The target is the chloroplast ATP synthase epsilon chain from Pentapetalae.

Target sequence: MTLLKLCVLTPNQIVWDSEVEQIILSTSSGQIGILPNHIPIATALNIGILRLNSNGQWFSIALMGGVARIANNAITILVKDAKVR

Starting binder sequence: DEEILREGKEIIETAFDLGVAIVAELPEPGRILKWVKEFFDTIVENSPEPIRERVKRFAERMLRRFREKVRRRLEELAQ

Predicted complex (target, then binder):
């Protein structure tokens, strides 16, 4: 089973920095997922919700104002603000 | 075209601004530099051929500036 690398940072803290089992990024323009055999993608974020599964548990992180880089096995997010629910 | 070039520069500027704010406060400036460089490289690679070299030159200027911020931060942490 391949784990996904997730890093979510704000200027105030490291919100998430670990490998996780599943990642779903939803924005106002749609869902952004990991794309096999595609070059990495970078996009701006105004508002988004990141859902992740770690050790069988689902977490949600609200994201405001930043950028996301999506690769085959990794997502790196730099945002102005993030709230874990 | 020029609109797509502007959009590419804006994404690079957003990543730069956030990277600067993040590296000023958080530990491990080297990891933050790696992530910012990856953002810049990816934005360049995502750019259409007609403007890719122009986006690359802008990204290289911004990355040089960001490396200087990281170097200063590393000096602060060493003291």
């Amino acid at each position: 089973m391949t784990l996904l690398k997730l890093c979510v940072l704000t200027p105030n803290q490291i919100v998430w920095d670990s490998e996780v089992e599943q990642i779903i990024l939803s924005t106002s323009s749609g869902q952004i997922g990991i794309l096999p055999n595609h070059i990495p993608i970078a996009t701006a974020l105004n508002i988004g919700i990141l859902r992740l599964n770690s050790n069988g548990q689902w977490f949600s992180i609200a994201l405001m104002g930043g950028v996301a880089r999506i690769a085959n096995n990794a997502i790196t997010i730099l945002v102005k603000d993030a709230k874990v629910r | 075209d020029e609109e797509i070039l502007r959009e590419g520069k804006e994404i690079i500027e957003t990543a730069f601004d956030l990277g600067v704010a993040i590296v000023a406060e958080l530990p491990e400036p080297g990891r933050i530099l790696k992530w910012v460089k990856e953002f810049f490289d990816t934005i360049v690679e995502n750019s259409p051929e007609p403007i890719r070299e122009r986006v690359k030159r802008f990204a290289e200027r911004m990355l040089r500036r960001f490396r200087e911020k990281v170097r200063r931060r590393l000096e602060e942490l060493a003291q």

Nothing here was measured: all structures and all effects on binding are computed predictions.

## E45N

The first replacement shortens and neutralizes E45, a residue on binder helix 2 with no consistent target contact. In the presence of E45N, predicted binding appears essentially unaffected. N45 also fails to engage the target, which probably explains the indifference. The starting binder remains the best design so far.

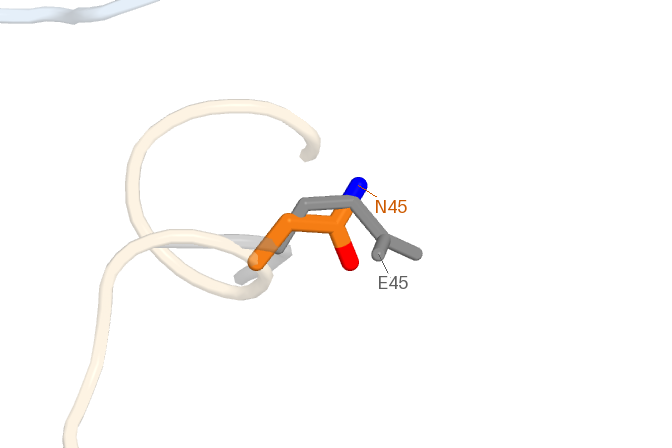
Close-up of E45N, with the old side chain gray and the new one orange; target residues, blue in other close-ups, are too distant to be drawn. In every panel, a dashed line is a polar contact in that particular model; the discussion ignores those that don't recur across predictions.

## E38W

Tryptophan replaces E38 on binder helix 2, which lies against target R69 and forms a salt bridge with it. The variant's predicted affinity decreases, and E38 stays. The variant cannot be placed reliably on the target, but a bulky, neutral ring would forfeit the charge pairing, a likely cause of the loss.

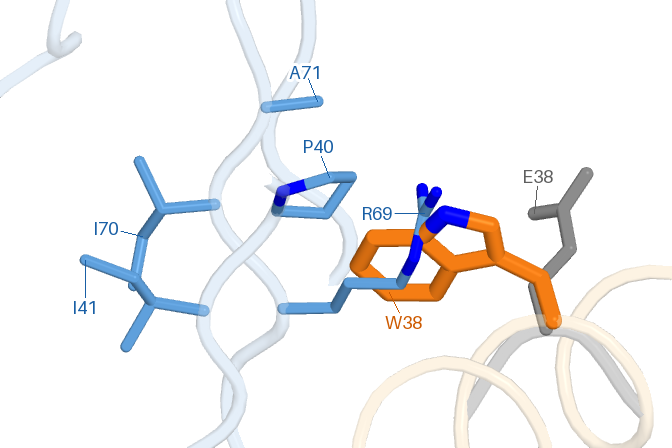
E38W, overlaid on the earlier design's pose, near target P40, I41 and R69.

## L18Q

L18, on binder helix 1, rests against target G66, L78, V79 and K80. Replacing it with glutamine weakens modelled affinity, so leucine is kept. The new contacts are uncertain, though a polar amide is plausibly a poor match for this largely nonpolar patch.

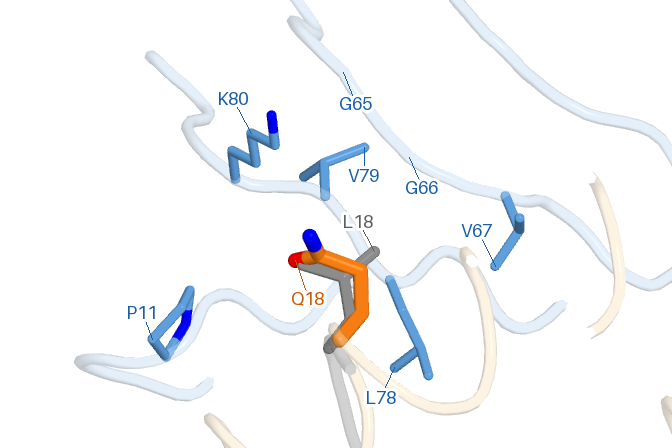
L18Q beside target G66, L78, V79 and K80.

## I11L

I11, on binder helix 1, only grazes target V67, and this variant exchanges it for its isomer leucine. I11L appears beneficial to predicted binding and is carried forward. L11 meets target T43 and A44, suggesting that moving the branch point farther from the backbone lets the side chain reach this strand.

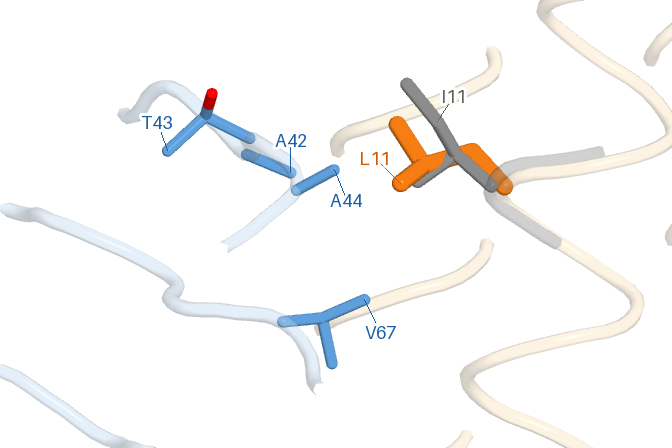
I11L with target A42, T43, A44 and V67.

## F39Y

This replacement adds a hydroxyl to F39 on binder helix 2, whose ring contacts target V67, A68, R69, T76 and L78. All told, the variant is predicted to bind more weakly than the best design so far and is set aside.

Y39 still touches V67, A68 and R69 and hydrogen-bonds to the backbone of V67 and R69, but it loses T76 and L78. Elsewhere, binder E25 reaches target P11, and binder E38 gains a backbone hydrogen bond with R69. The added bonds may not repay the cost of fitting a larger, more polar group into this site.

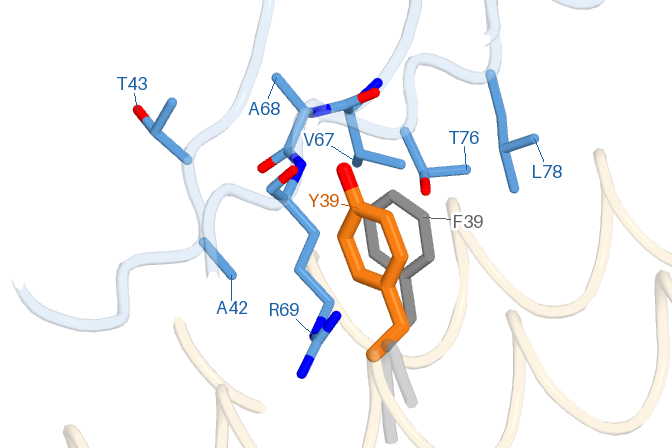
F39Y among target V67, A68, R69, T76 and L78.

## R31A

Alanine replaces R31, which forms a salt bridge from binder helix 2 to target D17. Computed affinity after R31A is sharply reduced, and arginine is retained. A31 has no lasting target contact, and binder N46 loses its hydrogen bond to the backbone of target A42. Binder E25 gains contact with target P11, and binder E38 a backbone hydrogen bond with target R69, but these apparently cannot offset the losses.

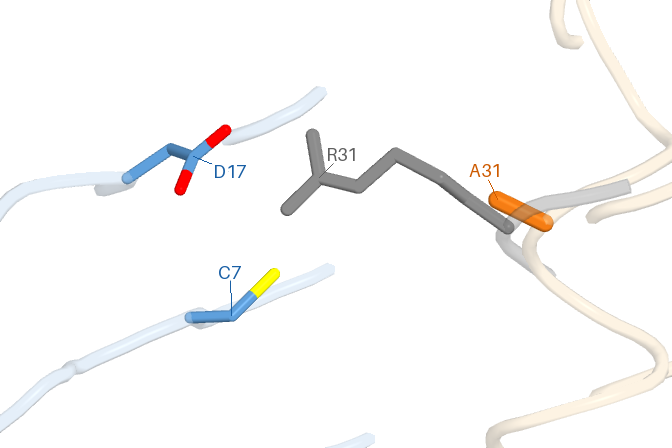
R31A with target C7 and D17.

## A15F

A15, on binder helix 1, lightly brushes target V67 and L78 and here becomes phenylalanine. In the presence of A15F, modelled binding appears greatly diminished, so alanine stays. No dependable arrangement of the complex emerges. The gap may simply be too narrow for an aromatic ring.

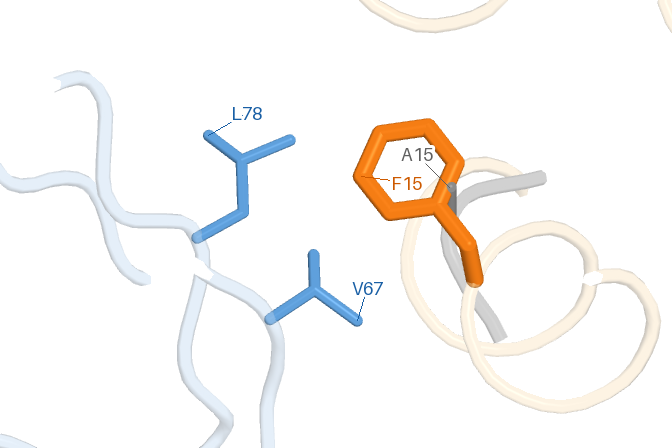
A15F facing target V67 and L78.

## F39I

Isoleucine replaces binder F39, the ring that spans target V67, A68, R69, T76 and L78. The variant's predicted affinity increases markedly, and F39I joins I11L in the best design so far.

I39 keeps only V67, R69 and L78, and binder T14 loses touch with target V67, so the contacts alone do not explain the gain. Together with F39Y, the result suggests that a compact aliphatic group fits here more comfortably than a ring.

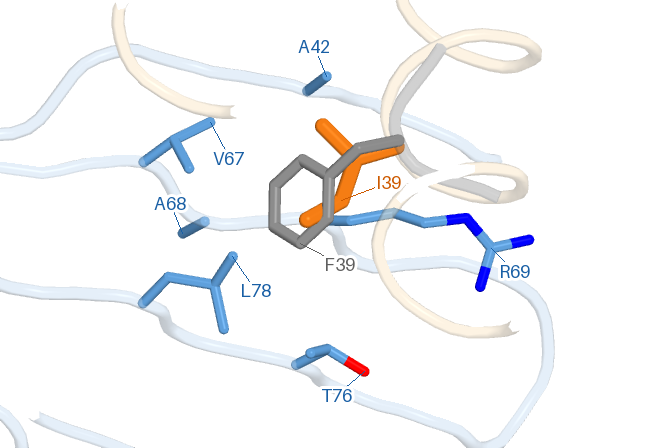
F39I among target V67, A68, R69, T76 and L78.

## A21M

A21, on binder helix 1, touches P11 in a target loop. Lengthening it to methionine leaves expected affinity about where it was, and the replacement is not adopted. M21 still meets only P11, so the extra length seems to find nothing more to hold.

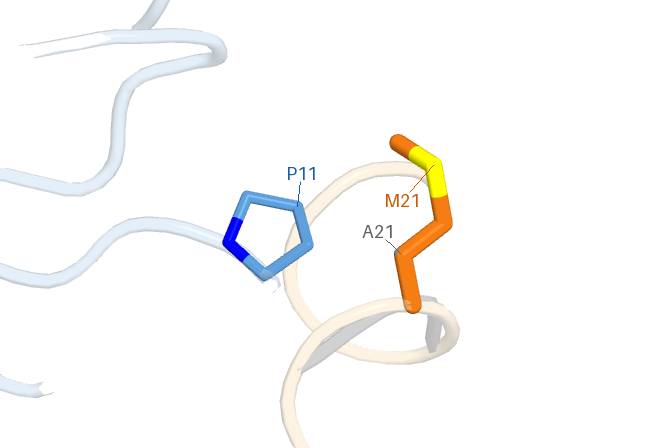
A21M next to target P11.

## L18K

This variant puts lysine in place of binder L18, which covers target G66, L78, V79 and K80. L18K appears highly detrimental to predicted binding and is dropped. The position of K18 is unresolved. Burying a charge on a nonpolar surface is probably costly, and target K80 may add repulsion.

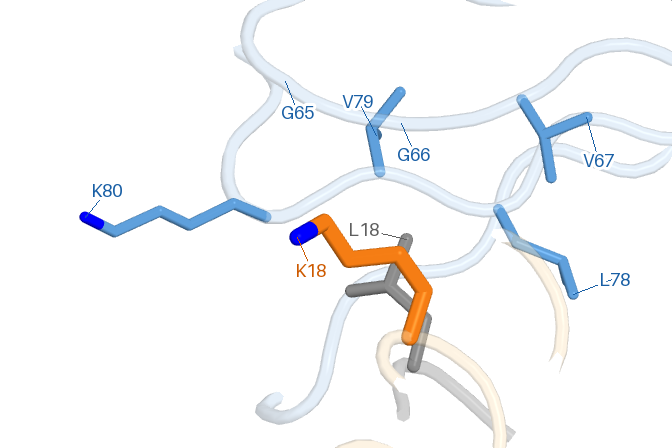
L18K near target G66, L78, V79 and K80.

## L18Y

Tyrosine now replaces the same binder leucine against target G66, L78, V79 and K80. Overall, the L18Y variant is predicted to bind far more weakly, and L18 remains. Y18 preserves these contacts and adds target G65, which leaves the decline unexplained by contacts. The glutamine, lysine and tyrosine results together suggest that the site needs both leucine's moderate size and its nonpolar character.

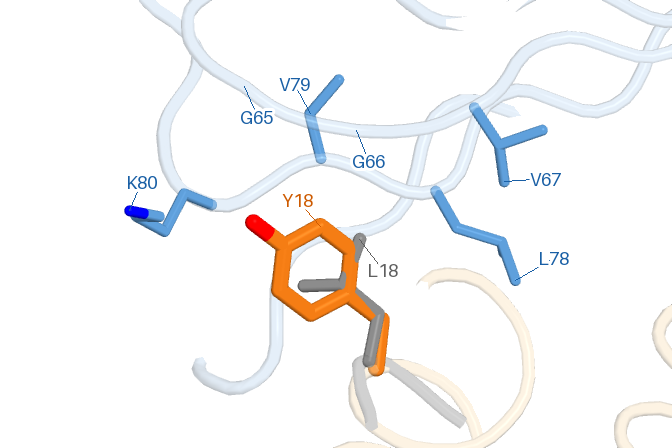
L18Y with target G65, G66, L78, V79 and K80.

## T42E

Glutamate replaces T42 on binder helix 2, which sits against target P40, I41, A42 and R69 and hydrogen-bonds to R69. Modelled affinity after T42E is reduced, so threonine is kept. E42 loses the I41 contact and the hydrogen bond, and forms no salt bridge with R69 despite its charge. Binder N46 also loses its bond to the target A42 backbone, suggesting that the replacement disturbs a local polar network.

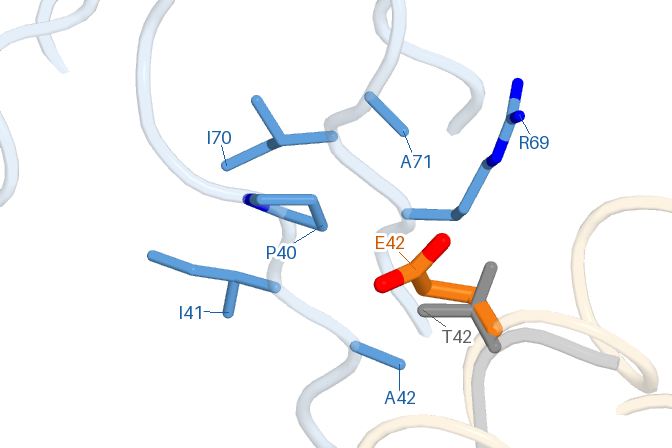
T42E beside target P40, I41, A42 and R69.

## T42I

Isoleucine keeps the branched shape of binder T42 but lacks its hydroxyl; the threonine touches target P40, I41 and A42 and hydrogen-bonds to R69. With T42I present, predicted binding appears much diminished, and the replacement is discarded. I42 touches the same residues, but the bond to R69 disappears, as does that from binder N46 to target A42. Both replacements at this position break these bonds, which suggests that nonpolar contact cannot stand in for them.

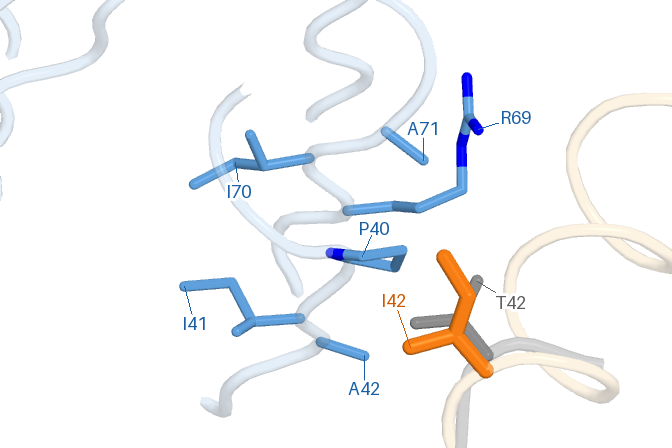
T42I beside target P40, I41, A42 and R69.

## R31F

Binder R31, the salt-bridge partner of target D17, becomes phenylalanine. The variant's computed affinity decreases, and R31 stays. F31 leans on target L9 instead, while binder E25 gains target P11 and binder I22 loses target L78. As with alanine, the missing charge pair is the likely cause, although the new nonpolar contact may partly compensate.

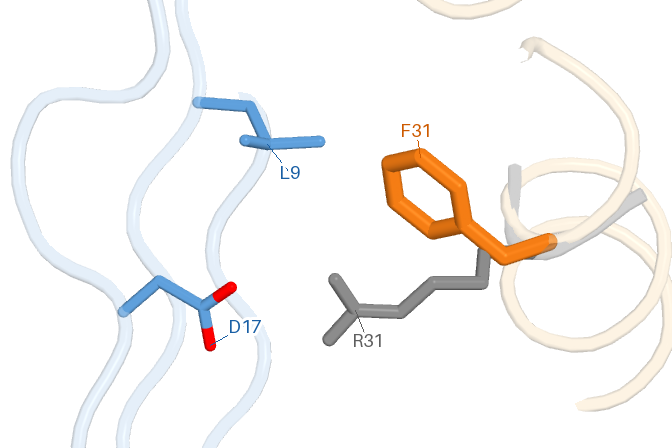
R31F with target L9 and D17.

## T14S

T14, on binder helix 1, contacts only target G66 in the best design so far. Trimming it to serine leaves predicted affinity much as it is, and the replacement is not carried forward. S14 makes no persistent contact, implying that the touch on G66 contributes little.

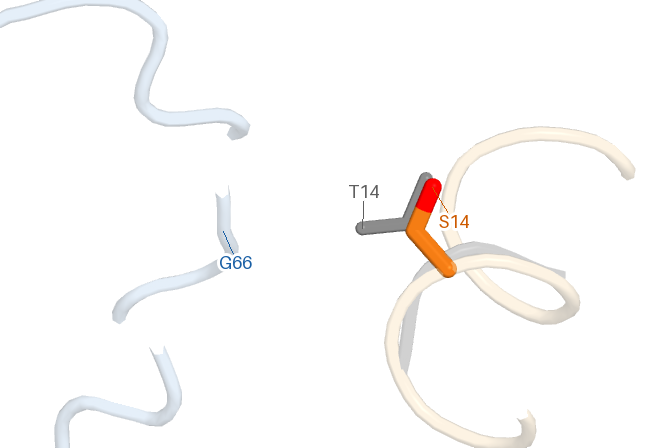
T14S near target G66.

## A21E

This replacement introduces a negative charge at binder A21, next to target P11. A21E appears inconsequential for modelled binding, so alanine is retained. E21 maintains the P11 contact, while binder L18 gains target P11 and loses G66. Tolerance of both methionine and glutamate suggests a partly exposed position at the rim of the interface.

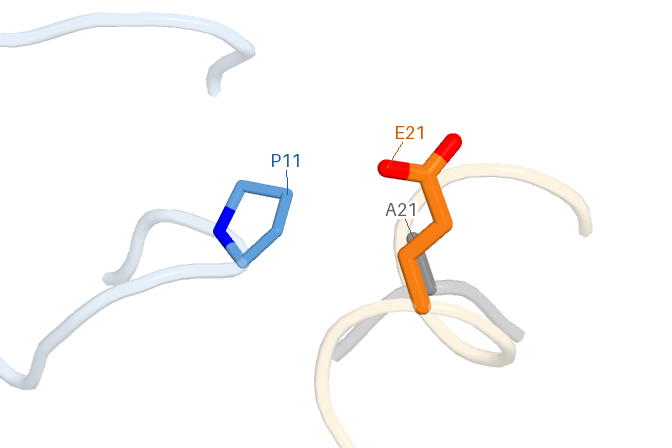
A21E next to target P11.

## W35M

Methionine replaces W35 on binder helix 2, which lies across target C7, L9 and T76. All told, the W35M variant is predicted to bind more strongly, and the replacement is kept. M35 holds C7 and T76, and L26 in the binder's loop takes up contact with target L9. A slimmer, flexible side chain may conform better to these strands while leaving room for L26.

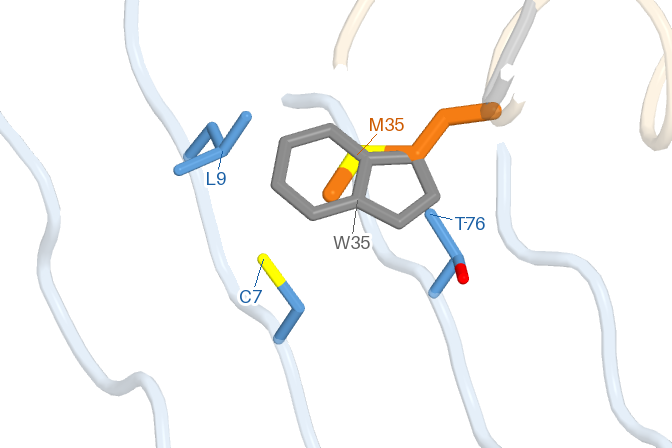
W35M with target C7, L9 and T76.

## The resulting design and the target's preferences

The best design overall carries I11L, F39I and W35M. It is predicted to bind far better than the starting binder, and its interface is modelled with confidence.

Final sequence: DEEILREGKELIETAFDLGVAIVAELPEPGRILKMVKEIFDTIVENSPEPIRERVKRFAERMLRRFREKVRRRLEELAQ

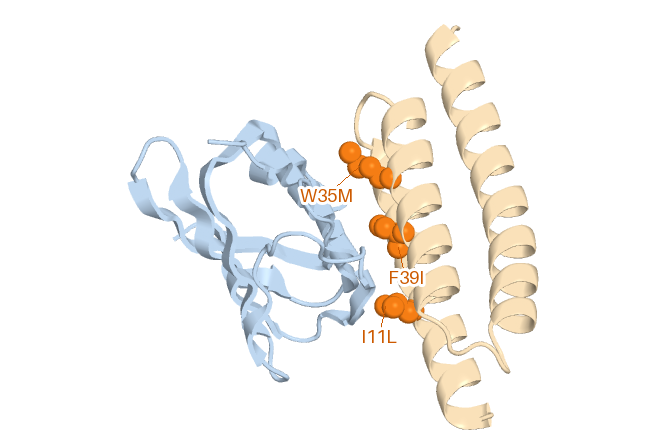
The whole final complex, with the target pale blue, the binder pale orange and the side chains changed by I11L, F39I and W35M as orange spheres.

The predictions favor a binder that covers the target's strands with medium-sized nonpolar side chains. On helix 1, these are L11 against target A42 to A44 and V67, and L18 against target G66 and L78 to K80. On helix 2, they are M35 against target C7 and T76, and I39 against target V67, R69 and L78. Binder I22 and L26 extend this surface around target L9, although neither was varied.

Around that core, the predictions favor specific polar partners: binder R31 for target D17, and binder E38 and the small, hydrogen-bonding T42 for target R69. Binder N46, also never varied, bonds to the backbone of target P40 and A42. Binder positions 14, 21 and 45 tolerate the replacements tried.

The predictions disfavor aromatic bulk at binder positions 15, 18, 35 and 39, polar or charged groups at 18, and any loss of the salt bridges or hydrogen bond at 31, 38 and 42. Fit appears to matter more than how many target residues a side chain touches.